A glutamate on one of the helices of the target, a phage tail assembly protein from Pseudomonadota, draws hydrogen bonds from every binding loop of the starting nanobody. It shares the site with other charged side chains and a hydrophobic patch. All structures and changes in binding described here are computed predictions, not measurements.

Target sequence: MNQTHSQQIIAGHITVQLRQATTFNGVLRDSLTLRAPLVRDIRNAQRLTSDETEREMQLFASLAEVSVAELEGMAWRDYRRLQEAYFRLAADDDTGAGPTAPIAATAG

Starting nanobody sequence: QVQLVESGGGSVQAGGSLRLSCAASGYTSRIYGMGWFRQAPGKEREGVAALNRIFGTTYYADSVKGRFTVSLDNAKNTVYLQMNSLKPEDTALYYCAALKFATNEALDESLYDYWGQGTQVTVSA

This is the structural model for those sequences.
């Protein structure tokens, strides 16, 4: 059950469990939910800045309906989990696992 | 847990073309971007080209701009380096590498966590 900490995609959303609870929209949360990106979300982030770190944060803030400042308050390990969840949501032809990569079977 | 396998290296005359491929496998959802690096005998390894997977931004060393093109096939988790108008100075061992973090410093090898074994490119005068 807990071997990979895989997040499931439910109705086009993925919920990330936070190891360090963080305040979003005035509420202390132990999870954050991303919606699937639209083309508009990508284009909006691209237009805001040429800084790739800022672009990513703007995109994720939009998908999670939080502010960039709130994302900056996340523990780094939780932010990395948000990035992993994004790629699972954005996958073209599967639910976030690469076509060759069962996650648990390849871990050392 | 990401494996990178390069292919497509070989020998070519100056002015020729080669296309390198790098297939990524394993837990690829941790990869923000991919890049190509090269090391000629007796020289420091240097960044050649890179791209990120979210926004598609590409980066090129000045020495290869206009001649090399980096691209990605999302369905195959494969990055390519199309090398045209090759010069003897392009002779090197070419490495594929994967980057976990957003950055504009996509040609800085110190930021890359996963590396392939390299494929040799030799360009004869």
């Amino acid at each position: 059950m807990n071997q990979t900490h895989s997040q499931q995609i439910i109705a086009g959303h993925i919920t990330v469990q936070l190891r360090q609870a963080t305040t979003f929209n005035g509420v202390l949360r132990d999870s954050l939910t991303l919606r699937a990106p639209l083309v508009r979300d990508i284009r909006n982030a691209q237009r805001l800045t040429s800084d790739e770190t800022e672009r990513e944060m703007q995109l994720f803030a939009s998908l999670a309906e939080v502010s960039v400042a709130e994302l900056e308050g996340m523990a780094w390990r939780d932010y990395r989990r948000l990035q992993e969840a994004y790629f699972r949501l954005a996958a073209d032809d599967d639910t976030g696992a690469g076509p060759t990569a069962p996650i648990a079977a390849t871990a050392g | 847990q990401v494996q990178l396998v390069e292919s497509g290296g070989g020998s070519v005359q100056a002015g020729g073309s080669l296309r390198l491929s790098c297939a990524a496998s394993g837990y690829t959802s941790r990869i923000y971007g991919m890049g190509w690096f090269r090391q000629a005998p007796g020289k420091e390894r240097e960044g050649v080209a890179a791209l990120n997977r979210i926004f598609g931004t590409t980066y090129y060393a000045d020495s290869v701009k206009g001649r090399f093109t980096v691209s990605l096939d999302n369905a195959k988790n494969t990055v390519y380096l199309q090398m045209n108008s090759l010069k003897p100075e392009d002779t090197a061992l070419y490495y594929c590498a994967a980057l976990k973090f957003a950055t504009n410093e996509a040609l800085d090898e110190s930021l890359y966590d996963y590396w392939g074994q390299g494929t040799q490119v030799t360009v004869s005068a």

Residues are numbered sequentially along each chain, not by an antibody scheme. The glutamate is target Glu52, met by binder Tyr32 in CDR1, Asn52 and Thr57 in CDR2, and Asn104 in CDR3. Binder Ile54 and Phe55 cover the hydrophobic patch.

## Trial 1: Positions 26, 27 and 31

Upon Gly26→Tyr + Tyr27→Trp + Ile31→Val, the complex is predicted to form less readily than with the starting design. Binder Gly26 and Ile31 only graze the target, whereas Tyr27 lies against target Glu84 and hydrogen-bonds to it. Tryptophan lacks the hydroxyl, which may matter, but the variant cannot be placed reliably and its contacts are unknown.

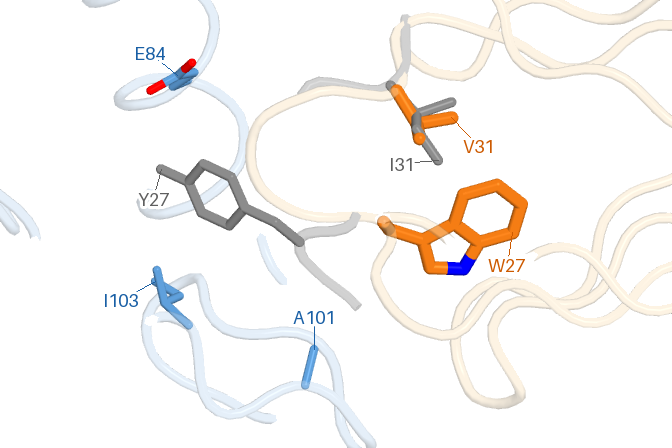
Tyr27→Trp + Ile31→Val laid onto the earlier pose near target Glu84, with old side chains gray, new ones orange and target residues blue. Here and below, any dashes link polar atoms that lie close in one sampled model; the text counts only contacts that most of the models share.

## Trial 2: Positions 31, 32 and 52

Introducing Ile31→Leu + Tyr32→Leu + Asn52→Tyr is expected to lower binding sharply. Binder Tyr32 and Asn52 originally hydrogen-bond to target Glu52, while Ile31 brushes target Phe87. No dependable arrangement emerges for the variant. Leucine cannot replace a polar contact and tyrosine is much bulkier than asparagine, so the network around the glutamate plausibly suffers.

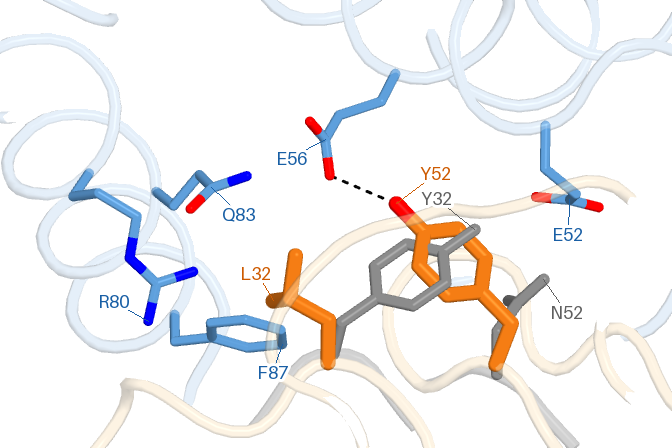
Tyr32→Leu + Asn52→Tyr beside target Glu52, Glu56 and Phe87.

## Trial 3: Positions 53, 55 and 104

Predicted affinity following Arg53→Pro + Phe55→Met + Asn104→Tyr turns out far lower, and the binding geometry is uncertain. Beforehand, binder Arg53 rests on target Phe87, Phe55 nestles among target residues including Ile42, Ala45 and Leu59, and Asn104 bonds to the target backbone at Ser50 and Glu52. Proline may distort CDR2, methionine lacks the flat ring, and tyrosine may crowd the backbone. Any of these could contribute.

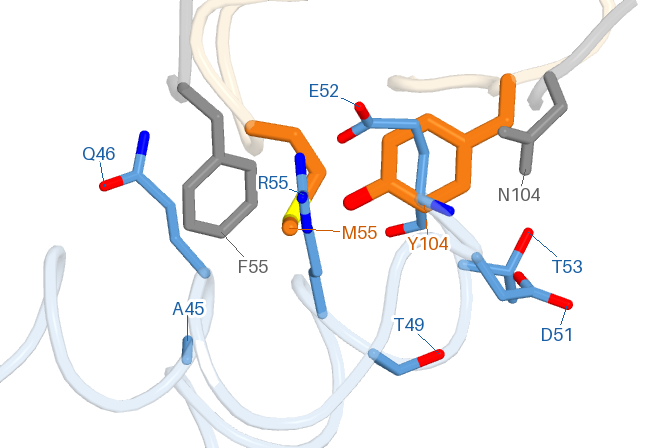
Phe55→Met + Asn104→Tyr laid onto the earlier pose near target Ala45, Gln46, Asp51 and Glu52.

## Trial 4: Positions 32 and 57

The Tyr32→Asn + Thr57→Glu variant, modelled with the target, is seemingly a much weaker binder and finds no convincing orientation. Binder Thr57 normally hydrogen-bonds to target Glu52 and Arg55. A glutamate there might suit the arginine but would probably repel the acid, which the short binder Asn32 may also fail to reach.

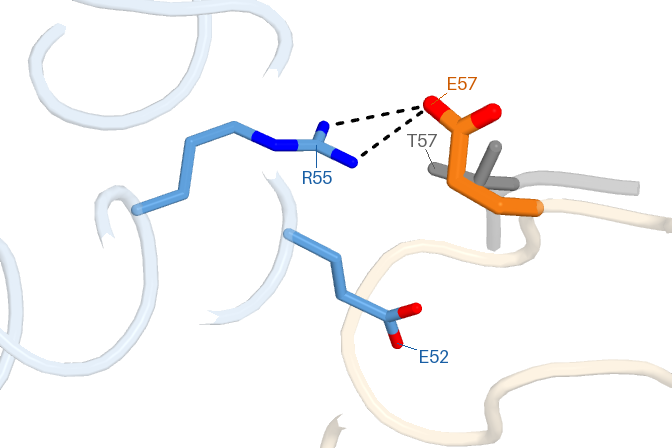
Thr57→Glu with target Glu52 and Arg55.

## Trial 5: Positions 30, 32 and 103

With Arg30→Lys + Tyr32→Gly + Thr103→Ile in place, the binder is predicted to fall far short of the starting design. Binder Arg30 forms a salt bridge with target Glu84, and Thr103 is peripheral. Lysine keeps the charge, while glycine removes a side chain that bonds to target Glu52. That is the more drastic change, but without a trustworthy structure the cause stays open.

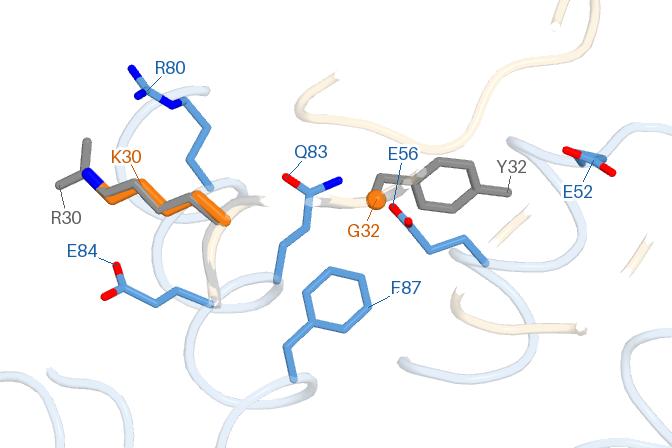
Arg30→Lys + Tyr32→Gly near target Glu52, Arg80 and Glu84.

## Trial 6: Positions 57 and 103

For the Thr57→His + Thr103→Arg variant, computed binding is much worse and the interface is unresolved. The small hydroxyl of binder Thr57 links target Glu52 and Arg55, a geometry that a histidine ring may not reproduce. Arginine also adds bulk where binder Thr103 only skims target Glu52 and Thr53.

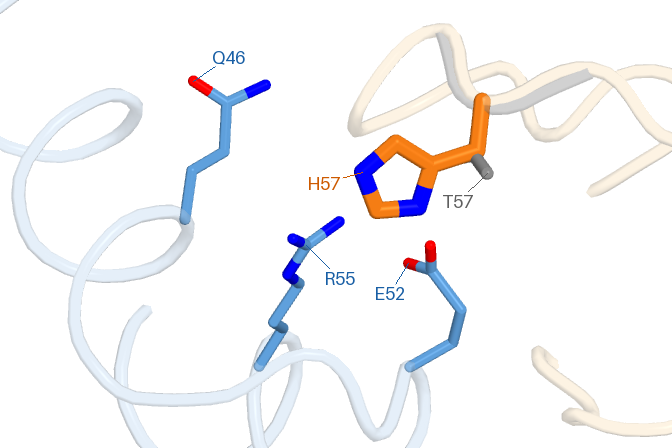
Thr57→His laid onto the earlier pose beside target Gln46, Glu52 and Arg55.

## Trial 7: Positions 52 and 59

Upon Asn52→Asp + Tyr59→Asp, the complex is predicted to form far less readily, with no reliable placement. Binder Asn52 hydrogen-bonds to target Glu52, and binder Tyr59 lies just within its reach. Replacing both with carboxylates, with no compensating positive charge, plausibly turns this part of CDR2 against the target's acid.

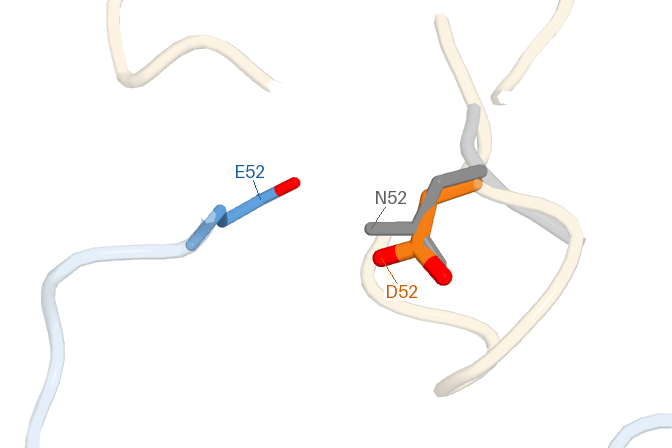
Asn52→Asp next to target Glu52.

## Trial 8: Positions 100 and 102

Introducing Lys100→Glu + Ala102→His is expected to lower binding greatly. Binder Lys100 sits near target Arg80, so reversing its charge looks helpful on paper. Binder Ala102, however, fits against target Glu52 and Thr53, where histidine may be too large. The model settles on no clear complex, and the two effects cannot be separated.

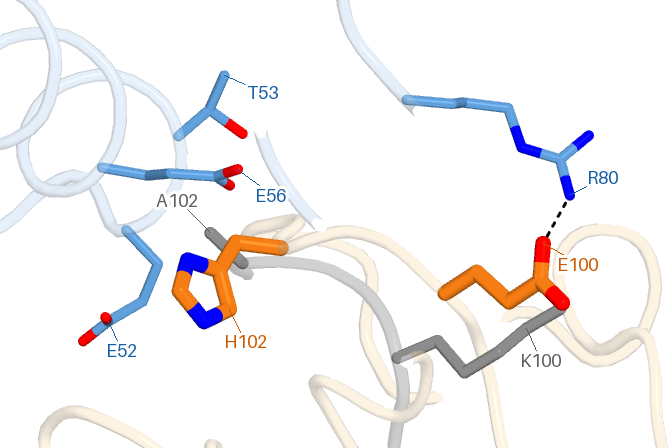
Lys100→Glu + Ala102→His with target Glu52, Thr53 and Arg80.

## Trial 9: Positions 26 and 55

Computed affinity following Gly26→Met + Phe55→Arg turns out much lower, and the new contacts are undefined. Binder Gly26 is marginal to the interface, but Phe55 is surrounded by target helix residues. Arginine would bring a charge close to the nonpolar target Ile42 and Leu59 and the positive target Arg55, a likely mismatch.

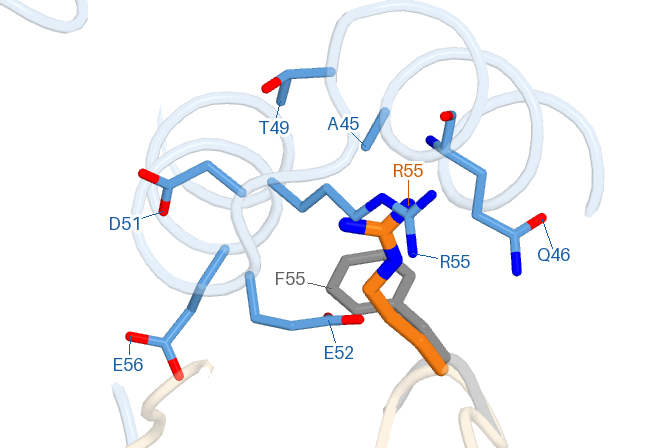
Phe55→Arg laid onto the earlier pose among target Ala45, Gln46, Arg55 and Glu56.

## Trial 10: Positions 32 and 54

The Tyr32→Ala + Ile54→Val variant is modelled as a weaker binder, so the starting design remains the best design so far. Alanine cannot hydrogen-bond to target Glu52 through its side chain, and valine trims a residue that lies against target Glu56, Tyr86 and Phe87. Both may cost contact, though the variant's position is too uncertain to tell.

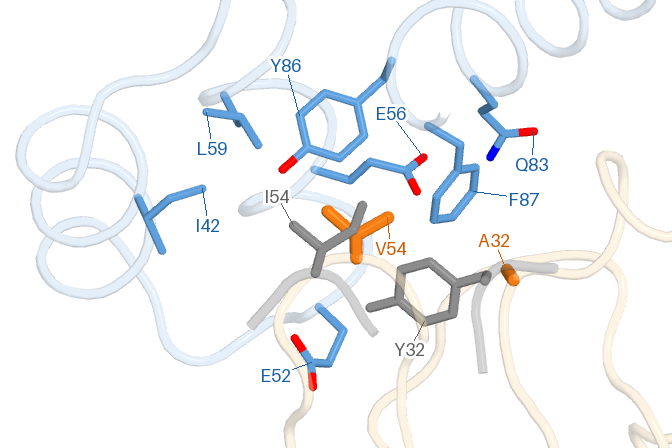
Tyr32→Ala + Ile54→Val near target Glu52, Glu56, Tyr86 and Phe87.

## Trial 11: Positions 29 and 100

With Ser29→Leu + Lys100→Thr in place, the binder is predicted to outperform the starting design. Where serine hardly meets the target, binder Leu29 packs against target Glu84, Phe87 and Arg88. Binder Thr100 removes the positive charge near target Arg80 and makes a backbone hydrogen bond with that residue, and the nanobody shifts. Added packing and relieved repulsion may both help. Both mutations are carried forward.

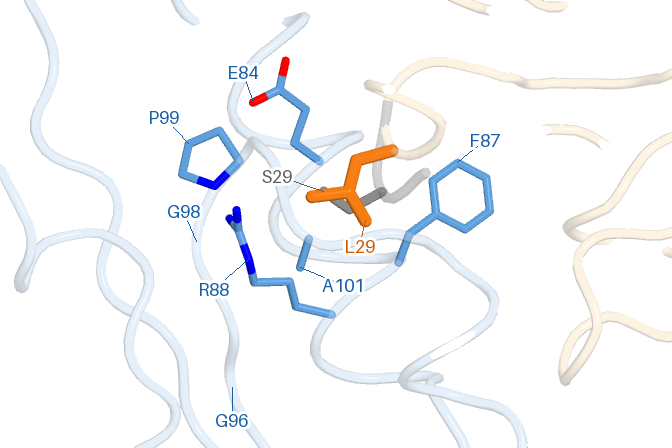
Ser29→Leu beside target Glu84, Phe87 and Arg88.

## Trial 12: Positions 32 and 52

For the Tyr32→Arg + Asn52→Glu variant, the modelled interface binds better than that of the best design so far. Binder Arg32 trades the hydrogen bond to target Glu52 for a salt bridge with target Glu56 and lies along Gln83 and Phe87. The nanobody moves, and its Ile54 reaches target Phe60.

The new binder Glu52 presses against target Glu52, a like-charge pairing that does not explain the gain. Arginine may offset it, which would fit the different result with aspartates in trial 7. Both mutations are kept.

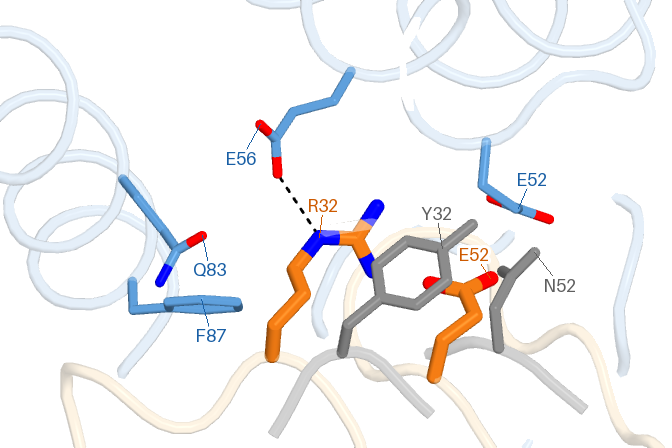
Tyr32→Arg + Asn52→Glu with target Glu52, Glu56, Gln83 and Phe87.

## Trial 13: Positions 102 and 103

Upon Ala102→Ser + Thr103→Ile, the complex is predicted to form far less readily. Binder Ser102 keeps the backbone hydrogen bond to target Thr53 but loses alanine's packing against target Glu52, Thr53 and Glu56, while position 103 stays peripheral. Binder Asn104 gives up its bond to target Ser50 and its packing on Glu52. A looser CDR3 fit may outweigh gains elsewhere, such as binder Phe101 meeting target Trp76.

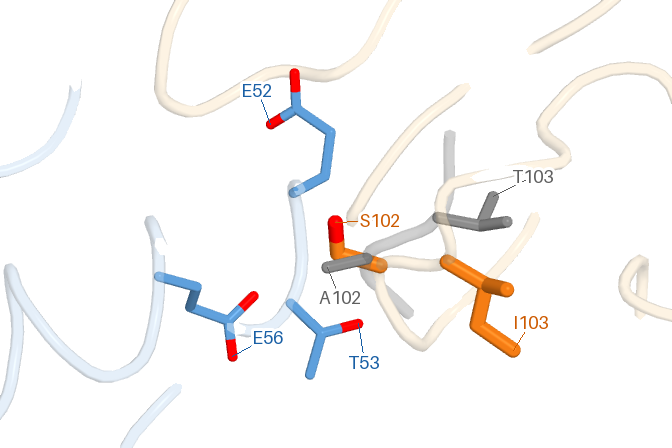
Ala102→Ser + Thr103→Ile near target Glu52, Thr53 and Glu56.

## Trial 14: Positions 27 and 54

Introducing Tyr27→Ile + Ile54→Val is expected to lower binding. Binder Ile27 loses tyrosine's hold on target Glu84 and finds no lasting substitute. In the shifted complex, binder Val54 still touches target Tyr86 and Phe87 but no longer Phe60. Either loss could account for the decline.

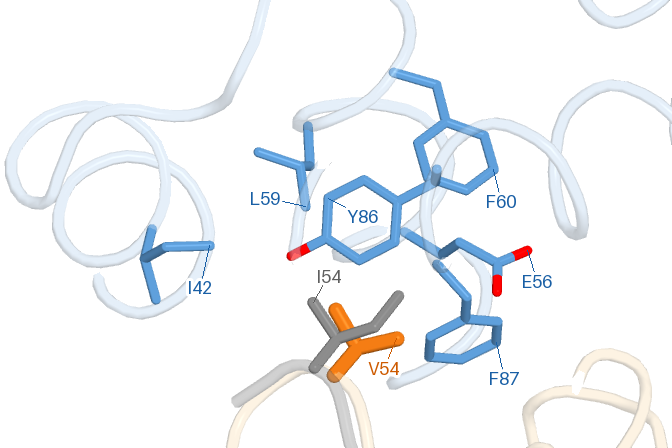
Ile54→Val among target Phe60, Tyr86 and Phe87.

## Trial 15: Positions 52 and 55

Predicted affinity following Glu52→His + Phe55→Ile turns out far lower, with no well-defined complex. Histidine removes the binder's negative charge beside target Glu52, but may fit poorly there. Branched isoleucine, although hydrophobic, may not fill the space that phenylalanine occupies between target Ile42, Ala45 and Leu59.

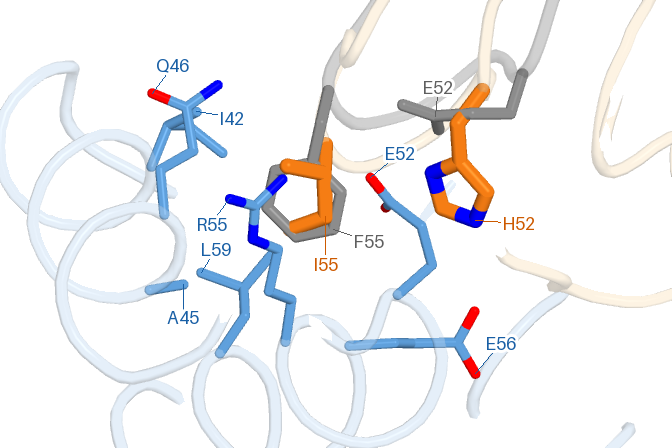
Glu52→His + Phe55→Ile with target Ile42, Ala45, Glu52 and Leu59.

## Trial 16: Positions 29, 56 and 99

The Leu29→Phe + Gly56→Leu + Leu99→Arg variant, as modelled, is seemingly a stronger binder. Binder Phe29 stays on target Phe87 and Arg88 but leaves Glu84, and position 56 makes no steady contact before or after. Binder Arg99, unlike leucine, reaches target Glu52 in a salt bridge, and binder Arg32 now pairs with that acid too.

Binder Phe101 also gains target Trp76, while Thr57, Ala102 and Asn104 lose hydrogen bonds. Better charge pairing plausibly outweighs the losses, though no mutation is tested alone. All three are carried forward.

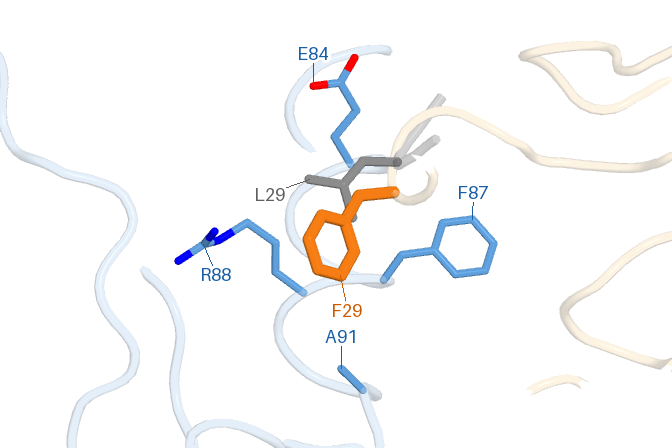
Leu29→Phe beside target Glu84, Phe87 and Arg88.

## Trial 17: Positions 53 and 59

With Arg53→Tyr + Tyr59→Arg in place, the binder roughly matches the best design so far in predicted binding. Binder Tyr53 retains contact with target Phe87 and adds Pro99, while Arg59 loses the hydrogen bond that Tyr59 now makes to target Glu52. The changes may cancel, and neither is kept.

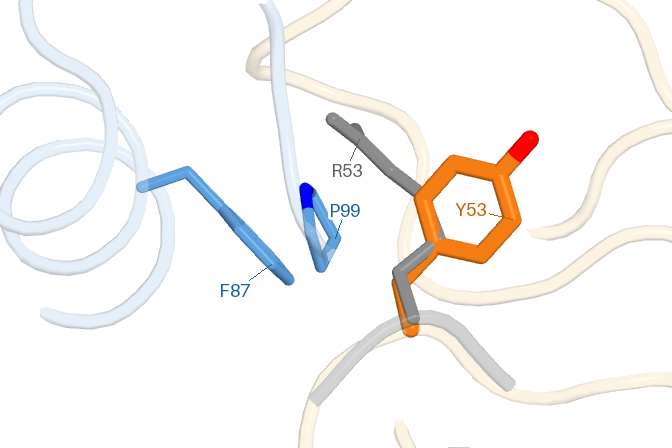
Arg53→Tyr near target Phe87 and Pro99, with the old binder laid onto the new pose.

## Trial 18: Positions 29 and 32

For the Phe29→Tyr + Arg32→Tyr variant, the computed interface binds much worse. Binder Tyr29 preserves the packing on target Phe87 and Arg88. Binder Tyr32 still lies against target Glu52 and Glu56 but, being neutral, forms no salt bridges. Lost charge pairing is the likelier cause, alongside reduced contact by binder Phe55 and Thr100.

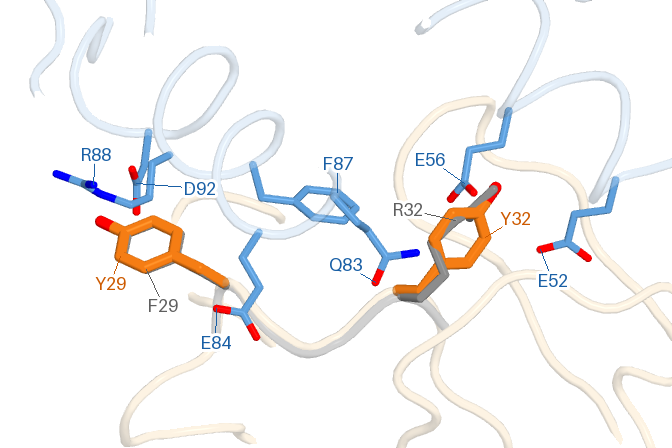
Phe29→Tyr + Arg32→Tyr with target Glu52, Glu56, Phe87 and Arg88.

## Trial 19: Positions 32 and 103

Upon Arg32→Tyr + Thr103→Ser, the complex is predicted to form far less readily. Binder Ser103 keeps the backbone hydrogen bond to target Glu52, but the nanobody shifts and Tyr32 only grazes arginine's former partners. A new salt bridge from binder Glu52 to target Arg55 does not compensate. Arg32→Tyr accompanies a conservative mutation both here and in trial 18, which strongly suggests that the arginine matters.

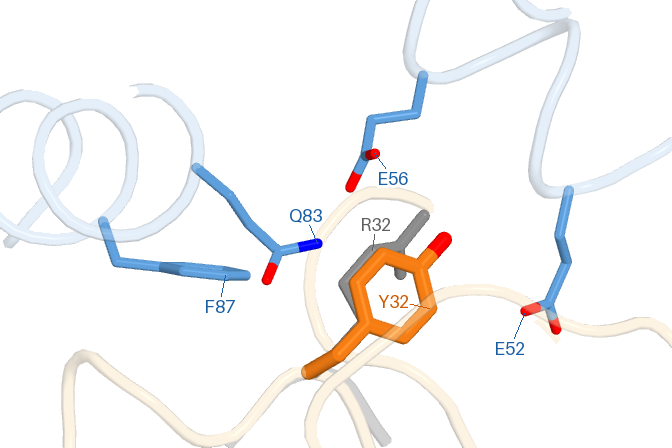
Arg32→Tyr near target Glu52, Glu56, Gln83 and Phe87.

## What the target wants

The best design overall comes from trial 16 and is predicted to bind far better than the start. It carries Ser29→Phe + Tyr32→Arg + Asn52→Glu + Gly56→Leu + Leu99→Arg + Lys100→Thr.

Final nanobody sequence: QVQLVESGGGSVQAGGSLRLSCAASGYTFRIRGMGWFRQAPGKEREGVAALERIFLTTYYADSVKGRFTVSLDNAKNTVYLQMNSLKPEDTALYYCAARTFATNEALDESLYDYWGQGTQVTVSA

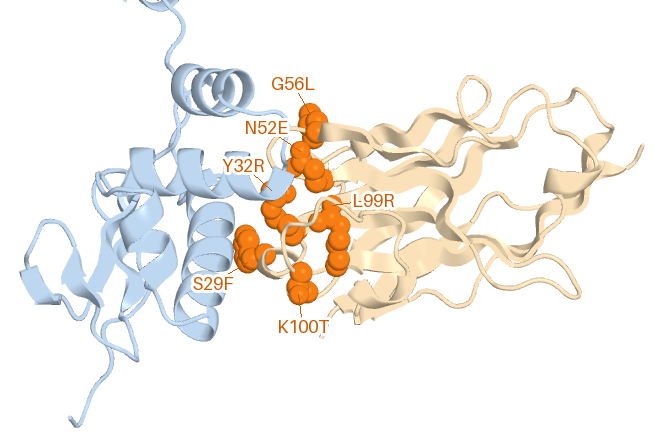
The whole final complex, with the target pale blue, the binder pale orange and the side chains that differ from the start as orange spheres.

Because the mutations come in groups, each positional preference is an inference. The predictions favor positive charge facing target Glu52 and Glu56, supplied by arginines at binder positions 32 and 99, and a neutral residue such as threonine at position 100, near target Arg80. They also favor well-fitted hydrophobic side chains: leucine or phenylalanine at binder position 29 against target Phe87 and Arg88, binder Ile54 against target Phe60, Tyr86 and Phe87, and binder Phe55 against target Ile42, Ala45 and Leu59.

Around this core, they favor keeping binder Tyr27 and Arg30 as partners for target Glu84, the aromatic Phe101 on target Trp76, and the compact Thr57, Ala102 and Asn104 near target Glu52. They disfavor replacing binder Phe55 or Arg32, shortening Ile54, enlarging positions 57 or 102, and adding acids near the target's glutamates without a balancing positive charge.